Target, a DUF5776 domain-containing protein from Levilactobacillus brevis: MYRDVQFTKQNRRHWYQRQPQTKRPQFVVTGYARTKAGTLRYQIHDVNHHSATDGQRGYITANSKFVMPTYYQTAPKRIKVISPHGVNAYRQINLTQKKRHYRVGTTITVKAIKSYHLTTRLVLSNGTYVTANKILVAKK

Starting design, an 86-residue minibinder: MEREEAELRRIFRRVRRELPDAPPSDFASALREELSASGSPRLQALASVEVVVPDDMSPDEIFRRLLRIYEASPGGRILAIVQLRN

Modelled complex:
């Protein structure tokens, strides 16, 4: 994360270490910026709990080799629950009205995917909704 | 203080009072339910952002993270939610 759109050692706030999937850093994108050369940057707010940069603002690369959407954009056929706390299936797309809990390690068959605001929801065969967050569930 | 921020804080205080001993994930889920049921599109959008809640995360820490996301999106503008690949 950097203080400016031009990435230099002088304006570097933090270098994020390589992490397992369940601990990969996540960011809220609040804006776009371009360097003089036209390279796109994400203007971000760091929301990583317990990180040294939690709550800080800055810039990160927008290069898809290094950054990806937090939520699945296409429906995987099956997912595995990777969250140690499990995940719930809900009757509503806004993840309310809990119907069932799935423990870590459970494999779930996915019927469809739907957009909901800036996120997506996985739809199960019984019409319930599960998170599509890549740190909570993994494509099998 | 904005009306929507005041409503967010009111919802937090109510859920904390009603669920003083809930596990962090249950607290966060209850908070999400109340925000989703609010009449505010901004609070409904905030509720849509799911955050991993570790077992050691207190209600105050859960709320602080939500408040920072709320503050990062003046006028309700969150453009994307991204993570690092490596």

The site centered on a target strand running through Phe27 and Val29 and a second segment around Met68 and Thr70. The binder's only strand paired with both, while its helices and loops reached target patches around His49, Leu95 and His117. All structures and binding effects described here were computed rather than measured. Each trial mutated the best binder so far, called the parent.

## Trial 1

Arg65 to Tyr was paired with Glu71 to Arg, both in the binder's fourth helix. Arg65 had hydrogen-bonded to the backbone of target Val47 and packed against His49; Glu71 had grazed target Arg57. With these mutations, predicted affinity was preserved, and the parent was kept. Tyr65 retained the hydrogen bond and packed against Val47 instead, apparently a fair exchange, while Arg71 remained peripheral.

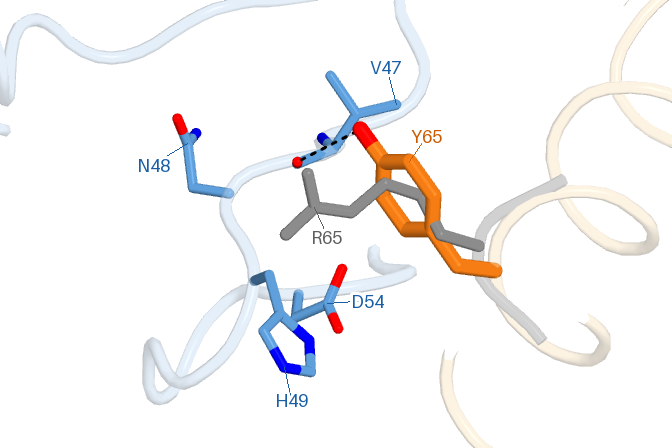
Arg65 to Tyr near target Val47 and His49, with the old side chain gray, the new one orange and target residues blue. The close-ups each come from a single predicted structure, whose polar contacts are dashed; the description keeps to bonds found in a majority of the models.

## Trial 2

Ser25 to Asp, in the second helix, accompanied Ala45 to Ile, in the third. Ser25 had lacked stable contacts, and Ala45 had brushed target His117. The variant's modeled binding outperformed the parent's, and both mutations were carried forward. Ile45 packed against His117, Asp25 just reached target Asn88, and binder Ser36 gained a hydrogen bond to target Asn94. The larger isoleucine plausibly filled a gap, although neither mutation was tested alone.

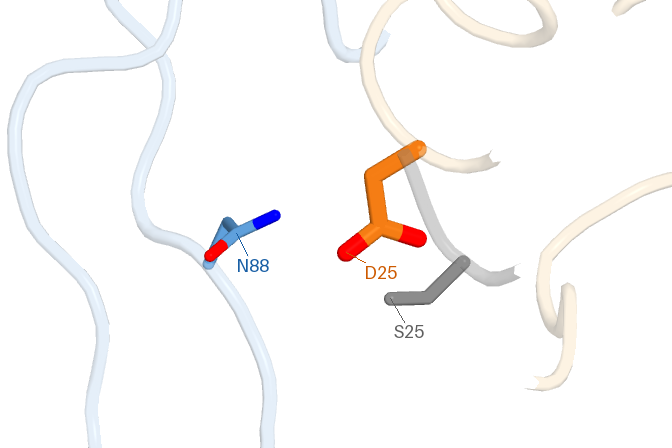
Ser25 to Asp beside target Asn88.

## Trial 3

Val82 to Leu and Gln83 to Phe altered the strand. Val82 had packed against target Phe27, Val29 and Tyr42; Gln83 had hydrogen-bonded to target Gln26 and lain against Met68, Thr70 and Lys134. The variant looked like a worse binder in prediction. It could not be placed reliably, perhaps because bulkier side chains crowded the paired strands.

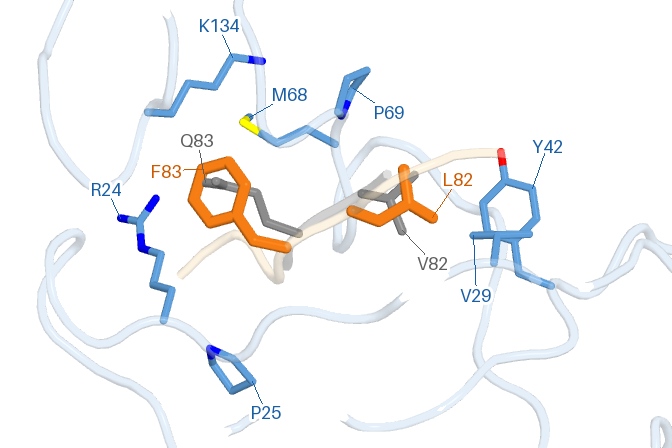
Val82 to Leu and Gln83 to Phe near target Val29, Tyr42 and Met68.

## Trial 4

Arg65 to His was combined with Ala80 to Val. Arg65 had engaged target Val47 and His49, and Ala80 had paired with target Val29. Modeling suggested that the binder lost affinity. Val80 kept alanine's contacts, but His65 only packed against Val47, possibly being too short for the hydrogen bond that arginine and tyrosine made. Binder Arg32 also lost its bond to target Tyr90.

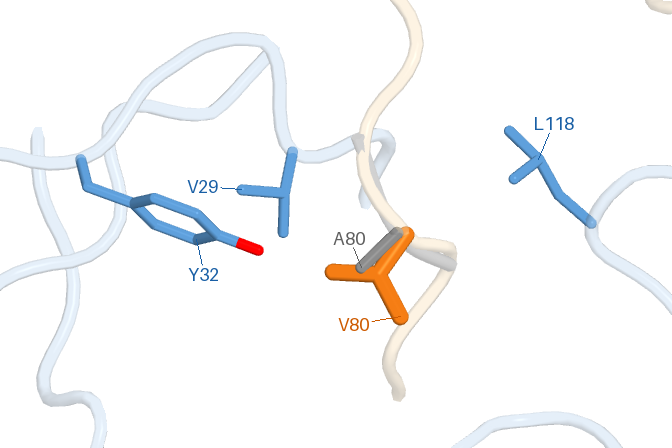
Ala80 to Val near target Val29, Tyr32 and Leu118.

## Trial 5

Ser29 to His and Arg32 to Leu changed the second helix. Ser29 had skirted the target loop around Leu95, while Arg32 had hydrogen-bonded to target Tyr90 and the Leu95 backbone. Predicted affinity slipped. No dependable pose emerged; leucine's side chain cannot donate hydrogen bonds, and histidine may have crowded the loop.

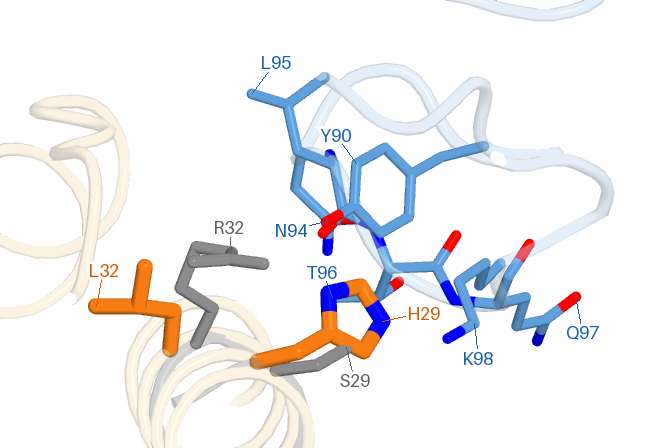
Ser29 to His and Arg32 to Leu, superposed on the parent's pose, near target Tyr90 and Leu95.

## Trial 6

Arg65 to Leu came with Leu84 to Val. Arg65 had bonded to the target's Val47 backbone, and Leu84, ending the strand, had nestled against target Tyr16, Pro25 and Phe27. The variant's computed binding underperformed the parent's. Its placement was uncertain, but Leu65 could not supply that bond, and valine may have underfilled the hydrophobic pocket.

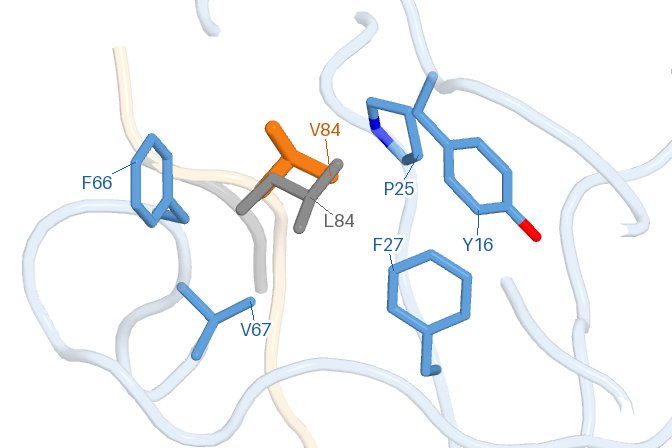
Leu84 to Val among target Tyr16, Pro25 and Phe27.

## Trial 7

Gln83 to Phe returned, now with Asn86 to Arg at the C-terminus. Gln83 had bonded to target Gln26 and paired with Met68, and Asn86 had bonded to target Arg24. The model made this look like a worse binder than the parent. Phe83 packed against Arg24 and Met68 but paired with target Phe66, suggesting that the strand had shifted. Arg86 only grazed target Arg18, where like charges may have repelled.

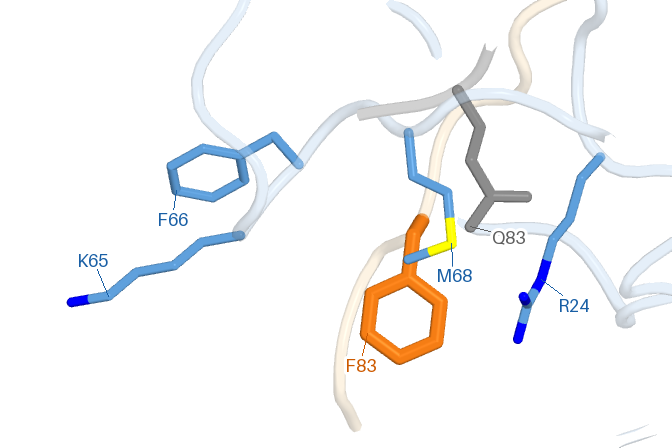
Gln83 to Phe, with the parent superposed on the new pose, near target Arg24, Phe66 and Met68.

## Trial 8

Val49 to Lys, in a loop, joined Val82 to Ile. Val49 had lightly touched target Val28 and Tyr71, and Val82 had packed against target Phe27, Val29 and Tyr42. Modeling indicated a loss of affinity. Ile82 reproduced valine's contacts and Lys49 brushed target Val47, but binder Ile45 and Ile69 lost their packing on target His117 and Val47, respectively. Either added bulk or the new charge could have unsettled the fit.

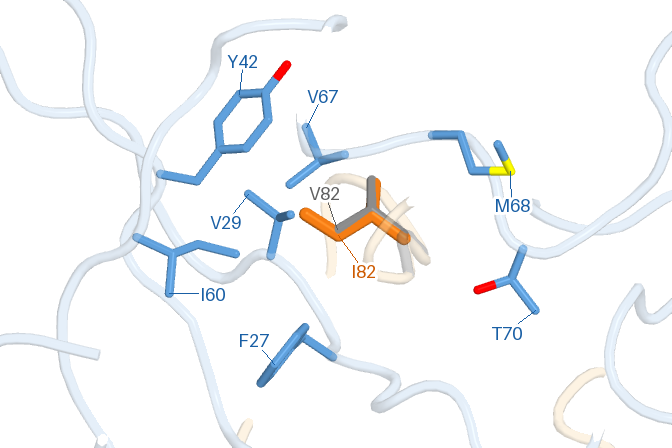
Val82 to Ile against target Phe27, Val29 and Tyr42.

## Trial 9

Glu50 to Asp was paired with Glu71 to Arg. In this parent, loop residue Glu50 had no persistent contact, and the Glu71 backbone bonded to target Arg57. Predicted affinity climbed sharply, and the variant became the parent. Asp50 hydrogen-bonded to target Tyr71, Thr131 and Asn133, and binder Val51 settled against target Gln26 and Val47. Since Arg71 made no lasting contact, the shorter acid's fit in this polar pocket was the likelier cause, though it was not isolated.

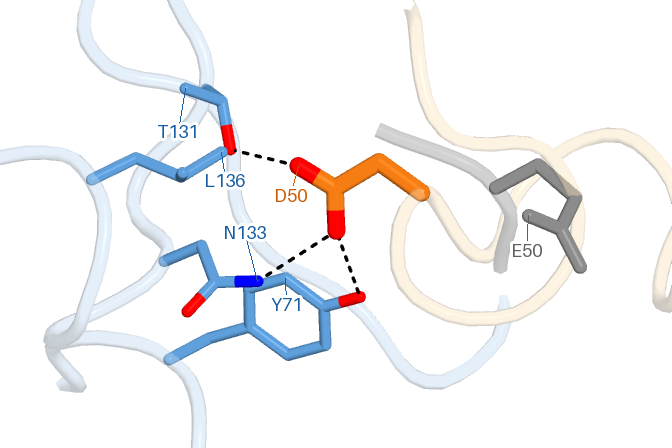
Glu50 to Asp among target Tyr71, Thr131 and Asn133.

## Trial 10

Gln44 to Asn, in the third helix, accompanied Val82 to Ser. Gln44 had grazed target His117, and Val82 had packed against target Phe27, Val29 and Tyr42. The variant's modeled binding paralleled that of the parent, which was retained. Ser82 kept the strand pairing and traded packing for a hydrogen bond to the target's Met68 backbone, while Asn44 bonded to His117. These bonds may have offset the lost packing.

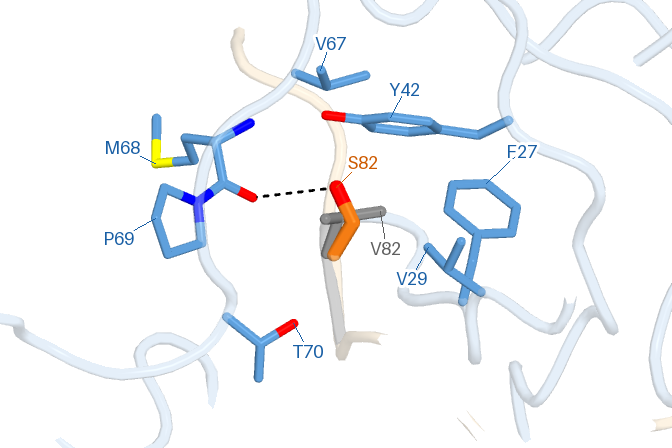
Val82 to Ser near target Phe27, Met68 and Thr70.

## Trial 11

Arg32 to Asn was combined with Val52 to Ala. Arg32 had packed against target Leu95 and bonded to its backbone; Val52, in a loop, had brushed target Val28. The variant looked like a far worse binder in the model. Asn32, probably too short, held no contact, and Ala52 only skimmed target Leu136. Binder Asp55 also lost its bond to target Tyr90.

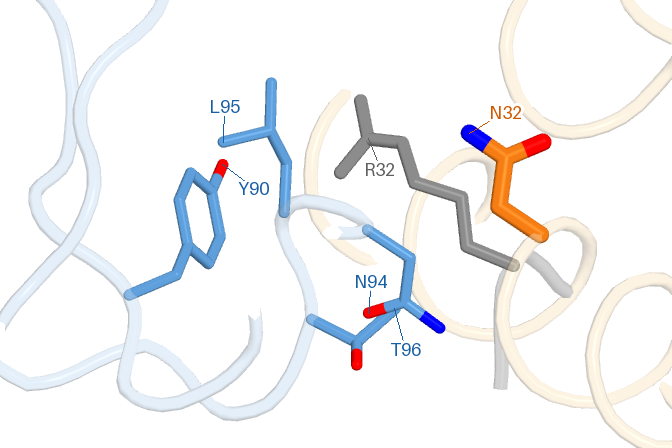
Arg32 to Asn near target Tyr90 and Leu95.

## Trial 12

Asp50 to Glu came with Ile78 to Pro, just before the strand. Asp50 had bonded to target Tyr71, Thr131 and Asn133, and Ile78 had packed against target Val28 and Leu118. Modeling suggested a large loss of affinity. Glu50 gained a salt bridge to target Arg121 but lost the Asn133 bond and its backbone bond to Tyr71, and binder Val51 lost its packing. The longer acid may have displaced the loop, although Pro78, which kept its contacts, could have strained the backbone.

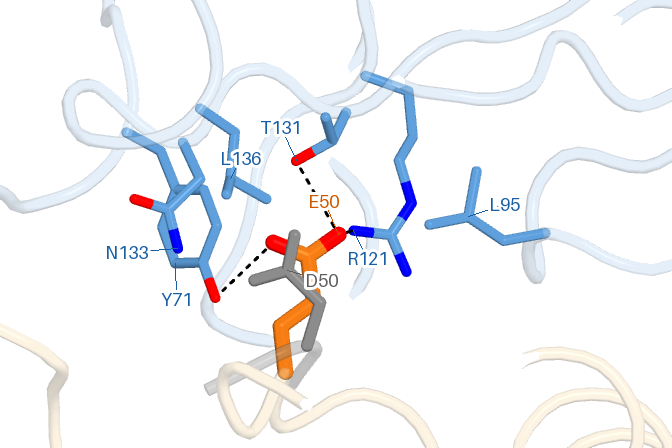
Asp50 to Glu near target Tyr71, Arg121 and Asn133.

## Trial 13

Arg77 to Ala joined Leu84 to Lys. Arg77, in a loop, had grazed target Val29 and Thr30, whereas Leu84 had occupied the target's Tyr16, Pro25 and Phe27 pocket. Predicted affinity fell steeply. No pose was trustworthy, plausibly because a charge was costly in that hydrophobic pocket.

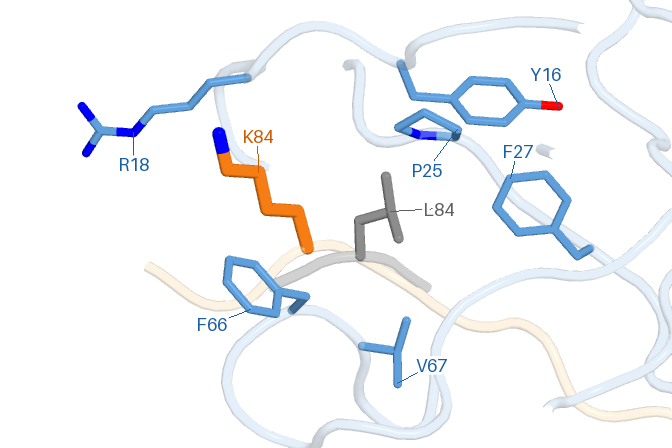
Leu84 to Lys near target Tyr16, Pro25 and Phe27.

## Trial 14

Gln83 to Leu was made with Leu84 to Glu. Gln83 had bonded to target Gln26, and Leu84 had packed against target Tyr16, Pro25 and Phe27. The variant's computed binding fell far short of the parent's. Its position was unresolved, but reversing the polar and hydrophobic pattern probably mismatched both sides of the strand.

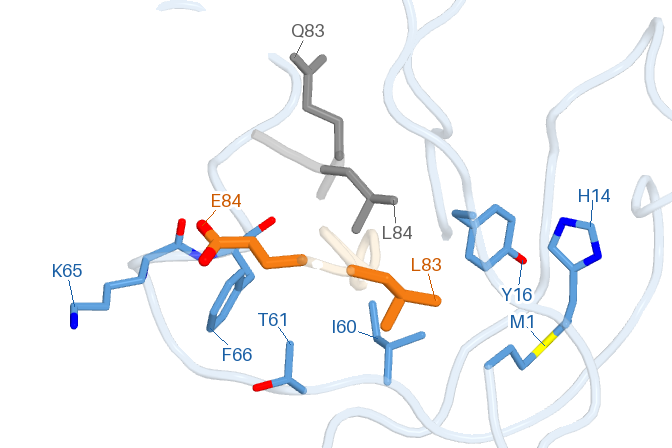
Gln83 to Leu and Leu84 to Glu, superposed on the parent's pose, near target Tyr16, Lys65 and Phe66.

## Trial 15

Asp25 to Lys accompanied Asp50 to Trp. Asp25 by now bonded to target Asn88 and formed a salt bridge with Lys98, while Asp50 held the target's polar pocket at Thr131. In prediction, this looked like a much worse binder. Trp50 lay against target His49 instead, and Lys25 only brushed target His85. Binder Asp26 also lost its Lys98 salt bridge. Charge repulsion and an oversized ring probably both contributed.

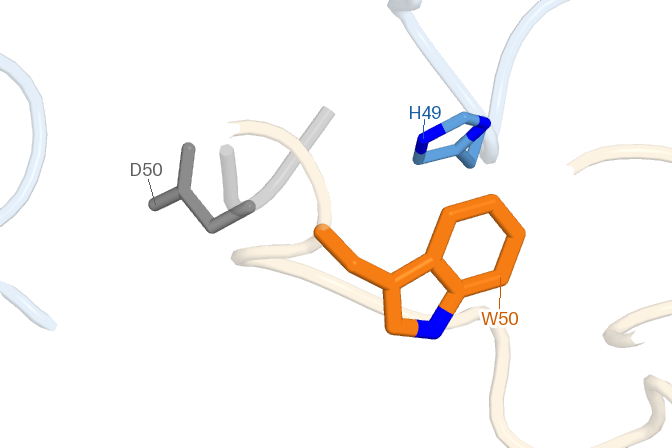
Asp50 to Trp, with the parent superposed on the new pose, beside target His49.

## Trial 16

Ser36 to Asp was paired with Asn86 to His. Ser36, in the second helix, had bonded to target Asn94, and Asn86 to target Arg24. Modeling suggested that the binder gained affinity, and both mutations were carried forward. Asp36 bonded to target Asn94 and Tyr116, while His86 packed against target Arg18 and paired its backbone with Gln19. Either the carboxylate's extra reach or the better-anchored terminus could explain the gain.

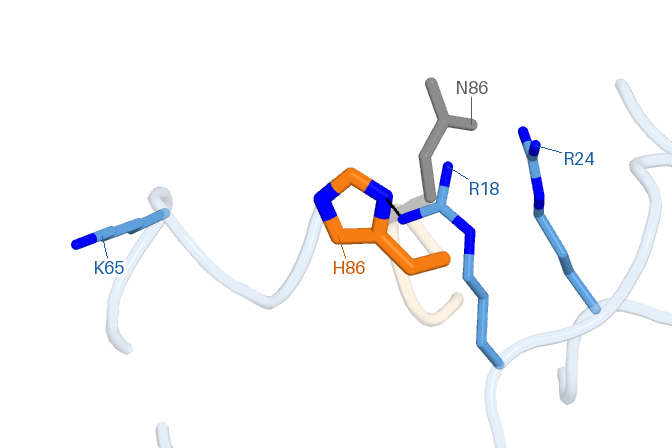
Asn86 to His near target Arg18 and Arg24.

## Trial 17

Ile81 to Leu was combined with Leu84 to Ser. Ile81 had paired with target Thr70 and packed against Tyr71 and Leu118; Leu84 had filled the pocket at target Phe27. Predicted affinity dropped markedly. Leu81 lost that packing and paired with target Met68, while Ser84 only grazed target Gln17, Arg18 and Arg24. The strand seemed to have slid out of register, perhaps for want of its leucine anchor.

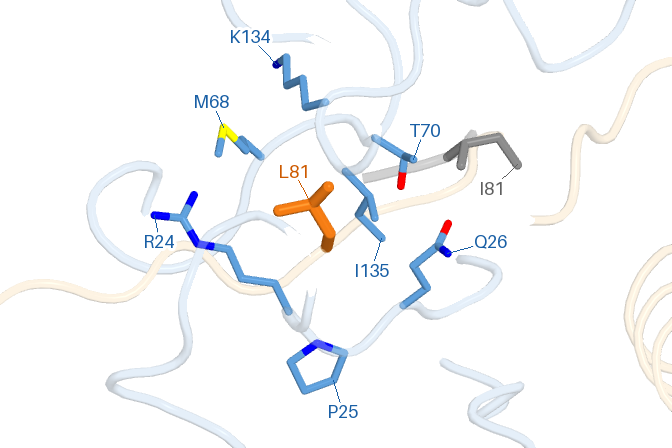
Ile81 to Leu, with the parent superposed on the new pose, near target Met68 and Thr70.

## Trial 18

Asp26 to Glu came with Ser29 to His. Asp26 had formed a salt bridge with target Lys98, and Ser29 had bonded to the target's Leu95 backbone. The variant's modeled binding greatly underperformed the parent's. Glu26 held no contact, His29 merely brushed target Leu95 and Thr96, and binder Asp25 lost its bond to target Asn88. Larger side chains may have pushed the helix from this loop.

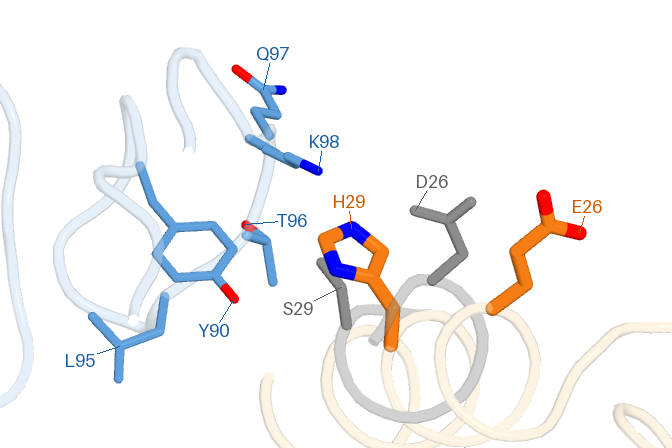
Asp26 to Glu and Ser29 to His near target Leu95, Thr96 and Lys98.

## The resulting design

The best design, from trial 16, had a confidently modeled interface and was predicted to bind far better than the start. It carried Asp25, Asp36, Ile45, Asp50, Arg71 and His86.

Final sequence: MEREEAELRRIFRRVRRELPDAPPDDFASALREELDASGSPRLQILASVDVVVPDDMSPDEIFRRLLRIYRASPGGRILAIVQLRH

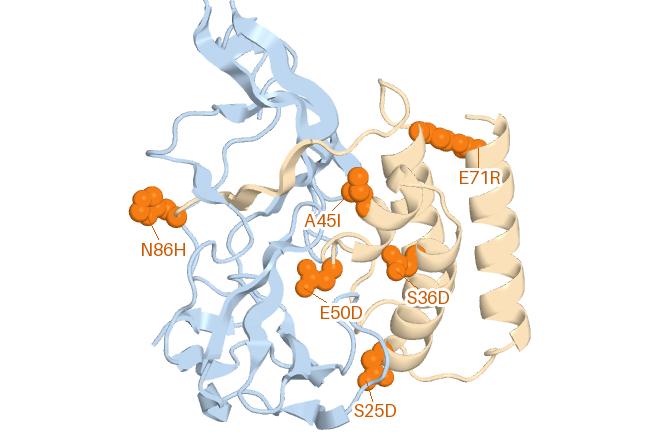
The final complex, with the target pale blue, the binder pale orange and side chains differing from the start as orange spheres.

Because mutations came in pairs, individual preferences remained inferences. The predictions favored a binder strand held in register from Leu79 to Arg85, with Ile81 against target Tyr71, Gln83 bonding to target Gln26, and Leu84 in the target's hydrophobic Tyr16, Pro25 and Phe27 pocket. Every variant with a smaller or charged residue at 84 fared worse, and position 82 accommodated valine or serine better than anything larger.

Beyond the strand, they favored short acids: Asp50 in the target's Tyr71, Thr131 and Asn133 pocket, Asp25 and Asp26 beside target Lys98, and Asp36 between target Asn94 and Tyr116. Long hydrogen-bond donors suited binder positions 32 and 65, reaching the target backbone at Leu95 and Val47, while Ile45 and His86 added packing against target His117 and Arg18. The predictions argued against bulk at 29 or 50, hydrophobic residues at 83, and positive charge facing the target's Lys98 or Arg18.